The target is the prophage CP4-57 regulatory protein AlpA, from Alphaproteobacteria.

Target sequence: MKIEDGRKTLATREDLKRMGINVSRTTLLRWELNGRFPRRIRMGGTSVAWFMSEIQDWLADRADERTRTHYAEY

Starting nanobody, numbered sequentially along the chain: EVQLLESGGGEVQPGGSLRLSCAASGFTVSDYMMSWYRQAPGKQREWVSVILTDGGTFYAESVKGRFTISRDNAKNTLYLQMSSLRAEDTAVYYCAKFDVPNDLTLSIYWGQGTLVTVKP

A model of the two together, with the target as the first chain:
């Protein structure tokens, strides 16, 4: 079975890096656990991915919140 | 100054096609992640598609197989080719440019939007 369409809706860690989200695995996990980043999907074994839709919505929400967000929370 | 100008919206029958354009100025389209979003009346804004700087493309489940995002670097223009349109695709469509940062400088620039109406 080809998963071509499924791959077009899921982002890998490398895709996040291409998007400019280039933080350590530990930082990313901390963001997810604190509700500050969409939670990963376990793909089996050690593979993980994220819904691109959730990442894009997160980016849009973060940009909308920037005028109210203090830098100390980063 | 960054500007985004959407065009190509209009009325179309179910099953029809439209091509949306987003003419960009003040930056080079291929240097940034570019996305399409849409907002139907009374609903939250919804992500539709993204093209990454390396040309990789991604689509929301609701549109994959029907929509194609692309860009023309010579015209500095982002496109969304929509086909097999349905009533639920009726919305104002926006292109967006992200300055996706390190931690401190996230910016998003929106166009004014172009209305797509799929007649019942």
């Amino acid at each position: 079975m080809k998963i071509e369409d499924g791959r077009k809706t899921l982002a890998t860690r490398e895709d996040l890096k291409r998007m400019g989200i280039n933080v350590s695995r530990t930082t990313l996990l901390r963001w997810e656990l604190n509700g500050r980043f969409p939670r990963r999907i376990r793909m089996g074994g050690t593979s993980v991915a994220w819904f691109m839709s959730e990442i894009q919505d997160w980016l849009a929400d973060r940009a909308d919140e920037r005028t109210r967000t203090h830098y100390a929370e980063y | 100054e960054v500007q985004l100008l959407e065009s190509g919206g209009g009325e179309v029958q179910p099953g029809g096609s439209l091509r949306l354009s987003c003419a960009a100025s003040g930056f080079t389209v291929s240097d940034y992640m570019m996305s399409w979003y849409r907002q139907a009346p009374g609903k939250q804004r919804e992500w539709v598609s993204v093209i990454l700087t390396d040309g990789g493309t991604f689509y929301a489940e609701s549109v994959k197989g029907r929509f194609t995002i692309s860009r023309d670097n010579a015209k500095n223009t982002l496109y969304l080719q929509m086909s097999s349109l349905r009533a639920e695709d009726t919305a104002v469509y926006y292109c967006a440019k992200f300055d996706v940062p390190n931690d401190l400088t996230l910016s998003i620039y929106w166009g004014q939007g172009t209305l797509v109406t799929v007649k019942p």

Nothing here comes from experiment: the structures and the effects on binding are all computed predictions.

Adding L106D to the starting binder, our first reference, should make binding far weaker. L106, in CDR3, lies against the target's helical residues L59, R62 and A63, and its backbone hydrogen bonds to target R66. With aspartate there, the complex can no longer be modelled reliably. The likely trouble is that a short, charged side chain is costly to strip of water and covers this largely nonpolar patch poorly.

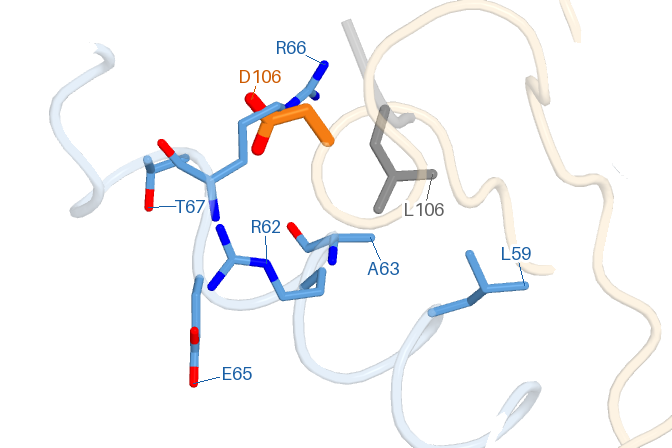
L106D is shown with the old side chain in gray, the new one in orange, and target residues including L59, R62, A63 and R66 in blue. Each close-up shows one of several predicted models, with close polar atoms joined by dashes; the discussion ignores those that don't recur across predictions.

In silico, T57W should not appreciably alter affinity for the target. This CDR2 threonine only grazes target K8, whereas tryptophan reaches the target's loop residues D5 and G6 and hydrogen bonds to the G6 backbone. Meanwhile binder L52 loses its contact with target M19. Gain and loss may cancel, or contacts with this loop may be worth little. The reference stays.

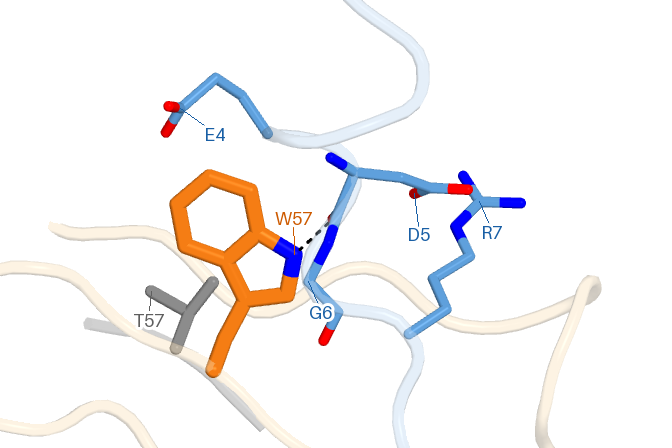
T57W is shown beside target E4, D5, G6 and R7.

Together, T105D and I108V in CDR3 leave the binder's predicted hold on the target tighter than the reference's. Position 105 just brushes target R66 before and after, and the smaller V108 keeps target A63 while giving up A60. Binder W110 now meets A60 instead, binder Y37 rests against target Q56, and binder L104 reaches target W31. The benefit may come from this repacking, though neither mutation can be credited alone. Both go into the new reference.

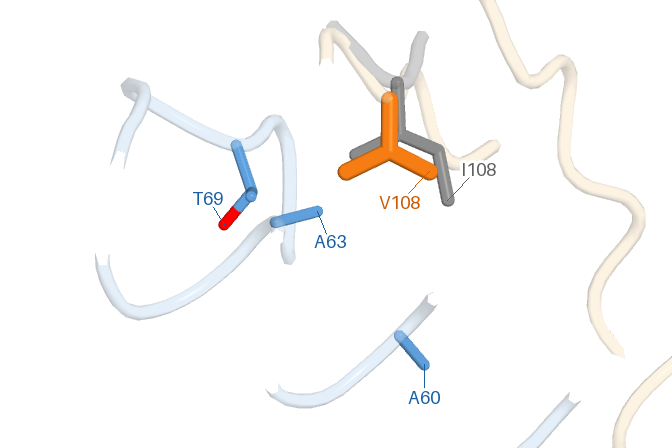
I108V is shown with target A60, A63 and T69.

Once L52P and D105P are made, the modelled interaction with the target is badly undermined. In the reference, L52 of CDR2 covers target M19 and D105 scarcely meets target R66; the variant has no dependable placement on the target. Proline restricts the backbone and removes its amide hydrogen, so either mutation could distort its loop. Neither is kept.

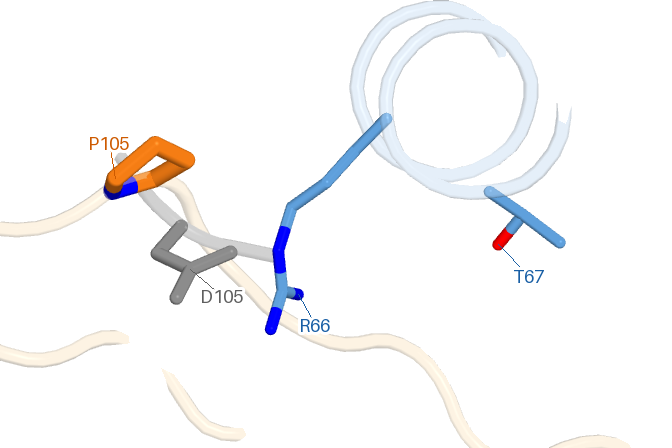
D105P is shown near target R66 and T67.

Versus the reference, the N102D variant is predicted to be about as good a binder. This CDR3 residue is peripheral, skimming target G20 and N22 as asparagine and target V23 as aspartate. Other contacts reshuffle: binder M33 gains target L59 and binder L52 gains target D15 and R18, while binder F58 loses target D15 and binder Y59 and T68 let go of target R7. The exchange appears to be even, and N102 remains.

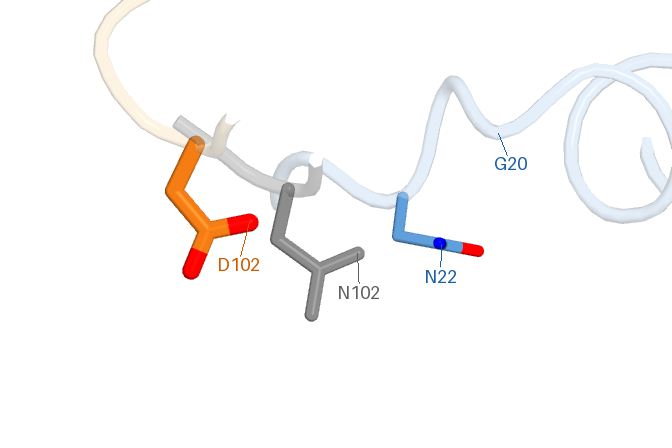
N102D is shown next to target G20 and N22.

With D103Y, the binder's computed affinity for the target rises sharply. The CDR3 aspartate makes no lasting contact, but tyrosine settles against target V23 and W31, and its backbone hydrogen bonds to that of target G20. Binder L104 gives up W31, and binder T68 loses its hydrogen bond to target R7. Since this is a single mutation, the gain belongs to it, probably because an uncharged side chain can cover a nonpolar patch that aspartate leaves alone. This variant becomes the reference.

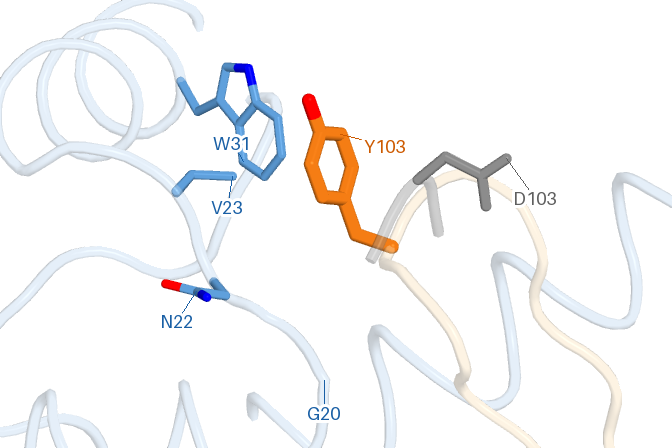
D103Y is shown with target G20, N22, V23 and W31, the old binder laid onto the new pose.

Adding F58I and Y103W to the binder should make binding much weaker. F58, in CDR2, spans target K8, L10, D15 and M52, of which isoleucine retains only M52. W103 keeps target W31 but loses V23 and the backbone bond to G20. The whole binder shifts, and despite some new contacts, the backbone pairing of its Y59 with target K8 breaks. Isoleucine may be too small for one site, or tryptophan too bulky for the other. The reference is unchanged.

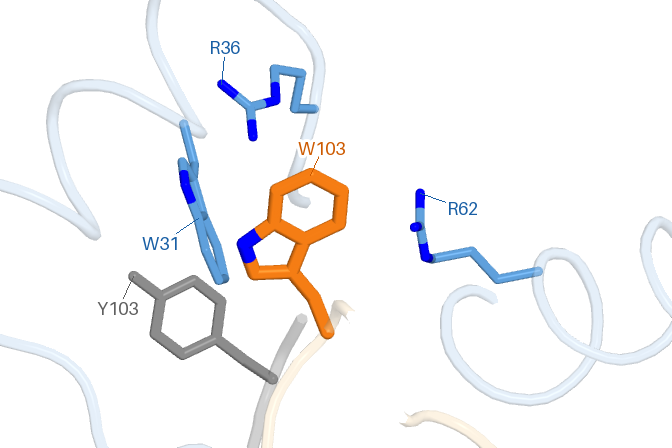
Y103W is shown with target W31, R36 and R62, the old binder laid onto the new pose.

In silico, M33Q should lower affinity for the target. The CDR1 methionine leans on target M19, whereas glutamine hydrogen bonds to target Q56. Binder S35 and Y37 each lose a hydrogen bond to that same residue, and binder V50 comes away from target M52, although binder F98 gains target A60. Glutamine seems to sacrifice a nonpolar contact only to compete for a partner that is already satisfied, and M33 is retained.

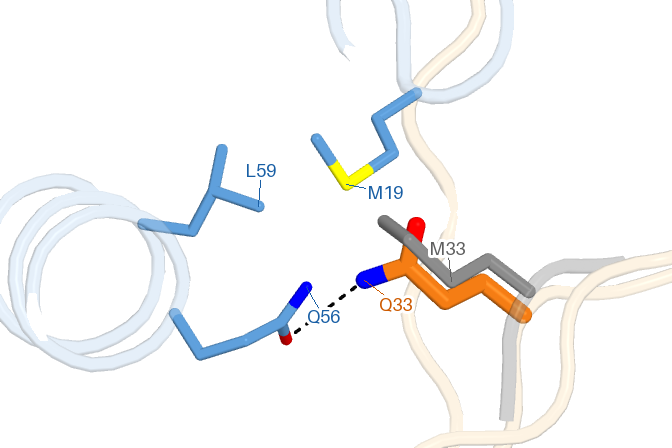
M33Q is shown among target M19, Q56 and L59.

The pair D54I and Y103R leaves the predicted hold on the target far looser than the reference's. D54, in CDR2, forms a salt bridge with target R18 that isoleucine cannot make, and arginine brings a charge to where Y103 covers target V23 and W31. Either could be damaging, but the variant yields no trustworthy complex in which to examine them. Both are dropped.

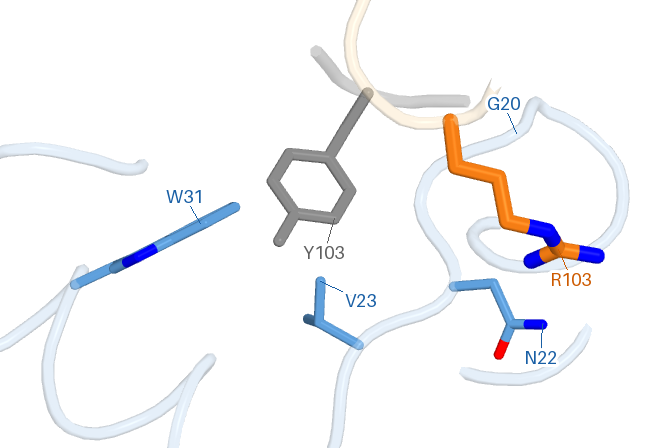
Y103R is shown on the earlier design's pose, with target G20, N22, V23 and W31.

Once F58D and Y103E are made, the interaction is expected to be severely undermined. Two aromatic rings become carboxylates, one at the site formed by target K8, L10, D15 and M52 and the other at target V23 and W31. Again no reliable binding mode emerges. Lost nonpolar packing is a plausible cause, perhaps with repulsion between binder D58 and target D15. The reference stands.

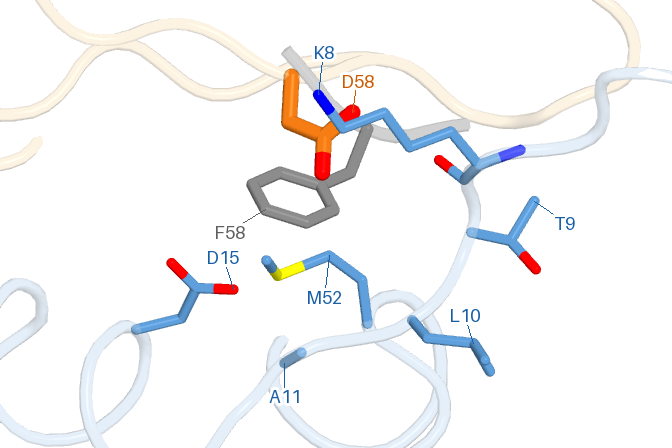
F58D is shown with target K8, L10, D15 and M52.

Versus the reference, the variant carrying F58W and L106I is predicted to be the stronger binder. Tryptophan keeps all of the phenylalanine's partners, adds target T9 and hydrogen bonds to the backbone of target L10, a bond that a phenyl ring cannot donate. I106 stays on target L59 and R62, loses A63 and the backbone bond to R66, and reaches the target's own W58. Binder W47 also gains a hydrogen bond to target Q56, and binder F98 meets target A60. Either mutation could supply the improvement, and both enter the reference.

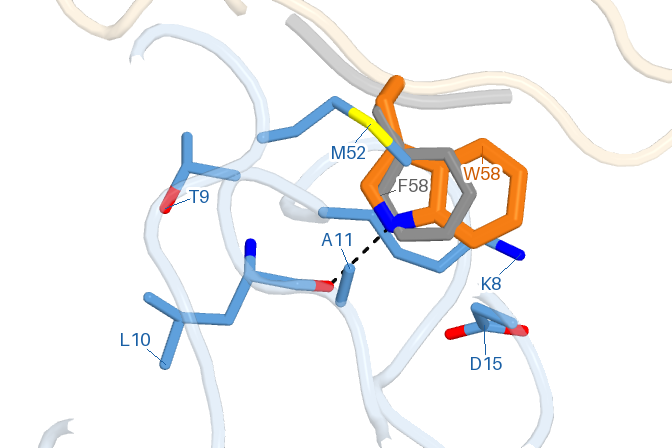
F58W is shown against target K8, T9, L10, D15 and M52.

With T57E and Y103T, the binder's computed affinity holds roughly steady. Position 57 remains at the margin, just grazing target K8. T103 lacks the tyrosine's contact with target V23 and its backbone bond to G20, but it nestles against target I21, W31 and W58. This suggests that neither the ring nor that bond is indispensable if the nonpolar patch is covered another way. The reference keeps T57 and Y103.

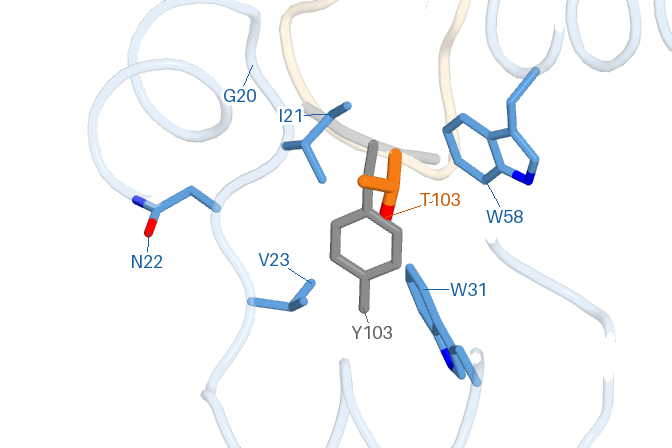
Y103T is shown with target G20, I21, V23, W31 and W58.

Adding W58F and S107T to the binder should make binding little different. Phenylalanine at 58 holds target K8, L10 and M52, without T9, D15 or the hydrogen bond to L10. In CDR3, S107 hardly reaches target A63, while T107 hydrogen bonds to target R66. That bond may offset the loss at 58, or phenylalanine may simply be nearly as good as tryptophan. The variant is not carried forward.

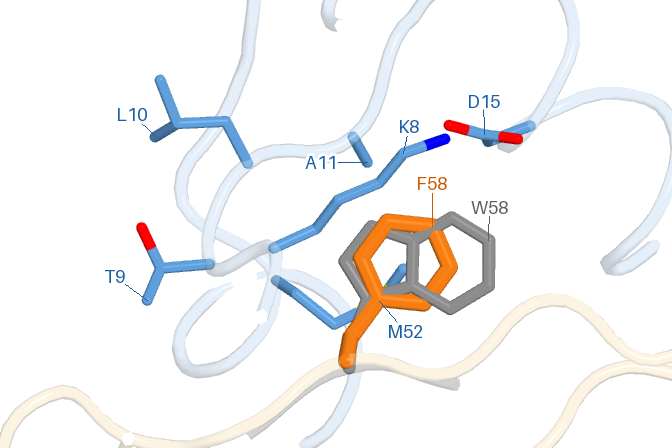
Binder W58F is shown beside target K8, T9, L10, D15 and M52.

In silico, V100Y with I106D should greatly lower affinity for the target. V100, in CDR3, touches target M19 and G20; tyrosine keeps both, adds I21 and hydrogen bonds to the backbones of I21 and N22. D106, however, abandons the isoleucine's packing against target W58, L59 and R62 and makes only glancing contacts. The binder shifts, and its Y103 loses the backbone bond to target G20. Given the result of L106D alone, aspartate is the likelier culprit, although the tyrosine's bulk may contribute. Neither mutation is kept.

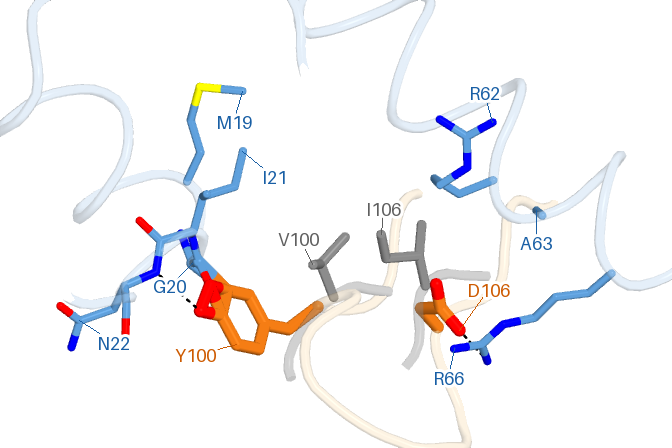
V100Y and I106D are shown with target M19, G20, I21, N22, R62, A63 and R66.

Combining F98V and V100L leaves the modelled hold on the target much looser than the reference's. F98, in CDR3, lies over target L59 and A60, whereas valine scarcely reaches L59. L100 keeps target G20 and trades M19 for I21 and L59, and binder W110 picks up target A60. The hydrogen bonds from binder W47 to target Q56 and from binder Y103 to target G20 both disappear. The new contacts may be a poor substitute for the ring, or leucine may displace the loop. The reference stays.

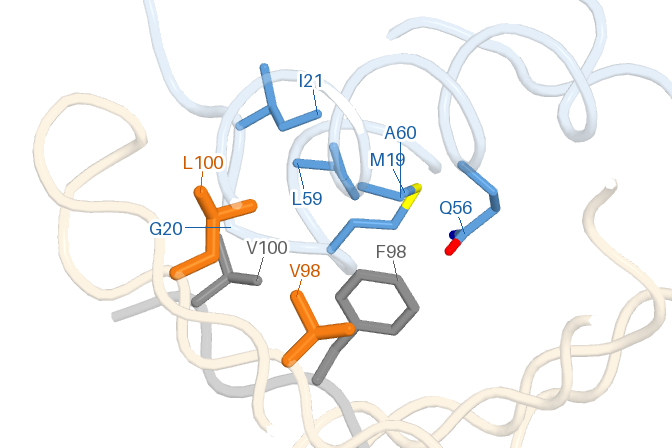
F98V and V100L are shown with target M19, G20, I21, L59 and A60.

Once T57D and W58S are made, the predicted interaction is greatly undermined. D57 is as marginal as the threonine, just skimming target K8. S58 keeps target M52 and hydrogen bonds to the K8 backbone, but the tryptophan's broad packing across target K8, T9, L10 and D15 is gone. So are the bonds from binder Y59 to target K8 and from binder W47 to target Q56. Because position 57 tolerates other substitutions, loss of the ring is the more probable cause. The pair is discarded.

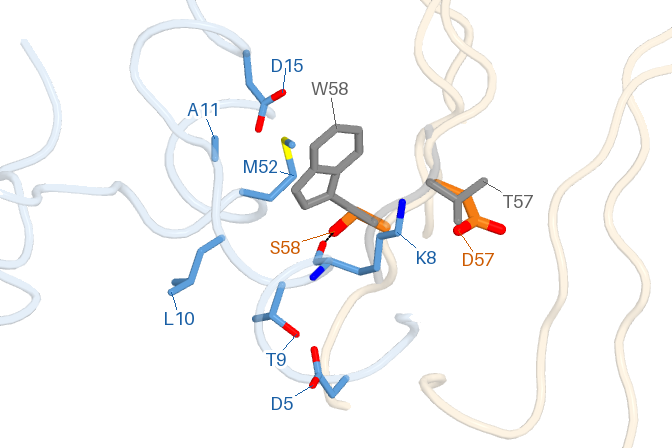
Binder T57D and W58S are shown with target D5, K8, T9, L10, D15 and M52.

Versus the reference, the variant with W58L and V108I is expected to be by far the weaker binder. Leucine still touches target K8, L10 and M52 but loses T9, D15 and the hydrogen bond to L10. I108 adds target A60 to A63, while binder F98 loses A60. The contacts do not explain so large a drop, since phenylalanine in the W58F variant has the same partners as leucine. A flat ring may fit better, and reversing I108V may also cost something. Neither mutation is adopted.

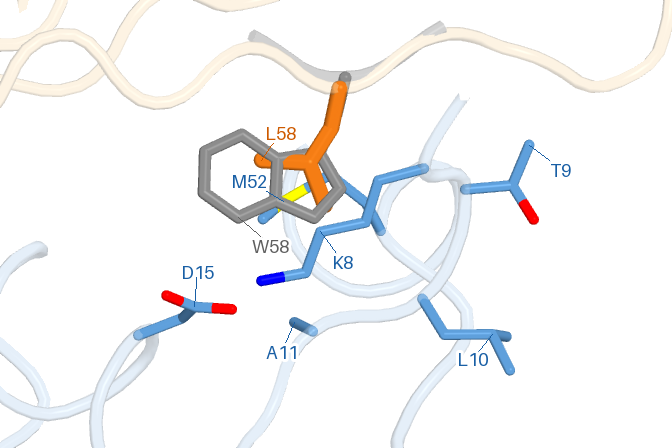
Binder W58L is shown near target K8, T9, L10, D15 and M52.

The best design overall is therefore the reference established by F58W and L106I, which also carries D103Y, T105D and I108V. It is predicted to bind far better than the start, and its interface is modelled with confidence.

Final sequence: EVQLLESGGGEVQPGGSLRLSCAASGFTVSDYMMSWYRQAPGKQREWVSVILTDGGTWYAESVKGRFTISRDNAKNTLYLQMSSLRAEDTAVYYCAKFDVPNYLDISVYWGQGTLVTVKP

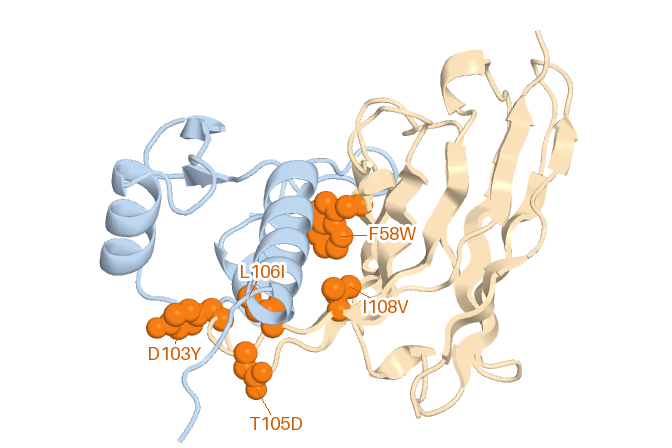
The whole final complex is shown with the target in pale blue, the binder in pale orange, and the side chains that differ from the start as orange spheres.

For this target, the predictions favor an aromatic side chain, tryptophan or phenylalanine, at binder position 58, lying across target K8, L10 and M52. Every variant with a nonaromatic residue there fares far worse, though each carries a second mutation. In CDR3 they favor leucine or isoleucine at 106, against target L59 and R62, and an uncharged residue at 103 that fits the patch around target W31. Tyrosine has the clearest support there, and threonine appears to be tolerated. Binder F98, V100 and V108 complete the nonpolar surface, although they are only ever changed in paired mutations.

The predictions also favor keeping binder M33 on target M19 and leaving target Q56 to its hydrogen bonds with binder S35, Y37 and W47. The best design retains salt bridges from binder D54 to target R18 and from binder R45 to target D61 and D64, whose separate worth is untested. Binder positions 57 and 102 appear permissive. The things to avoid are aspartate at 106, a competing glutamine at 33 and, on less direct evidence, charge at 58 or 103, loss of the ring at 98, and proline at 52 or 105.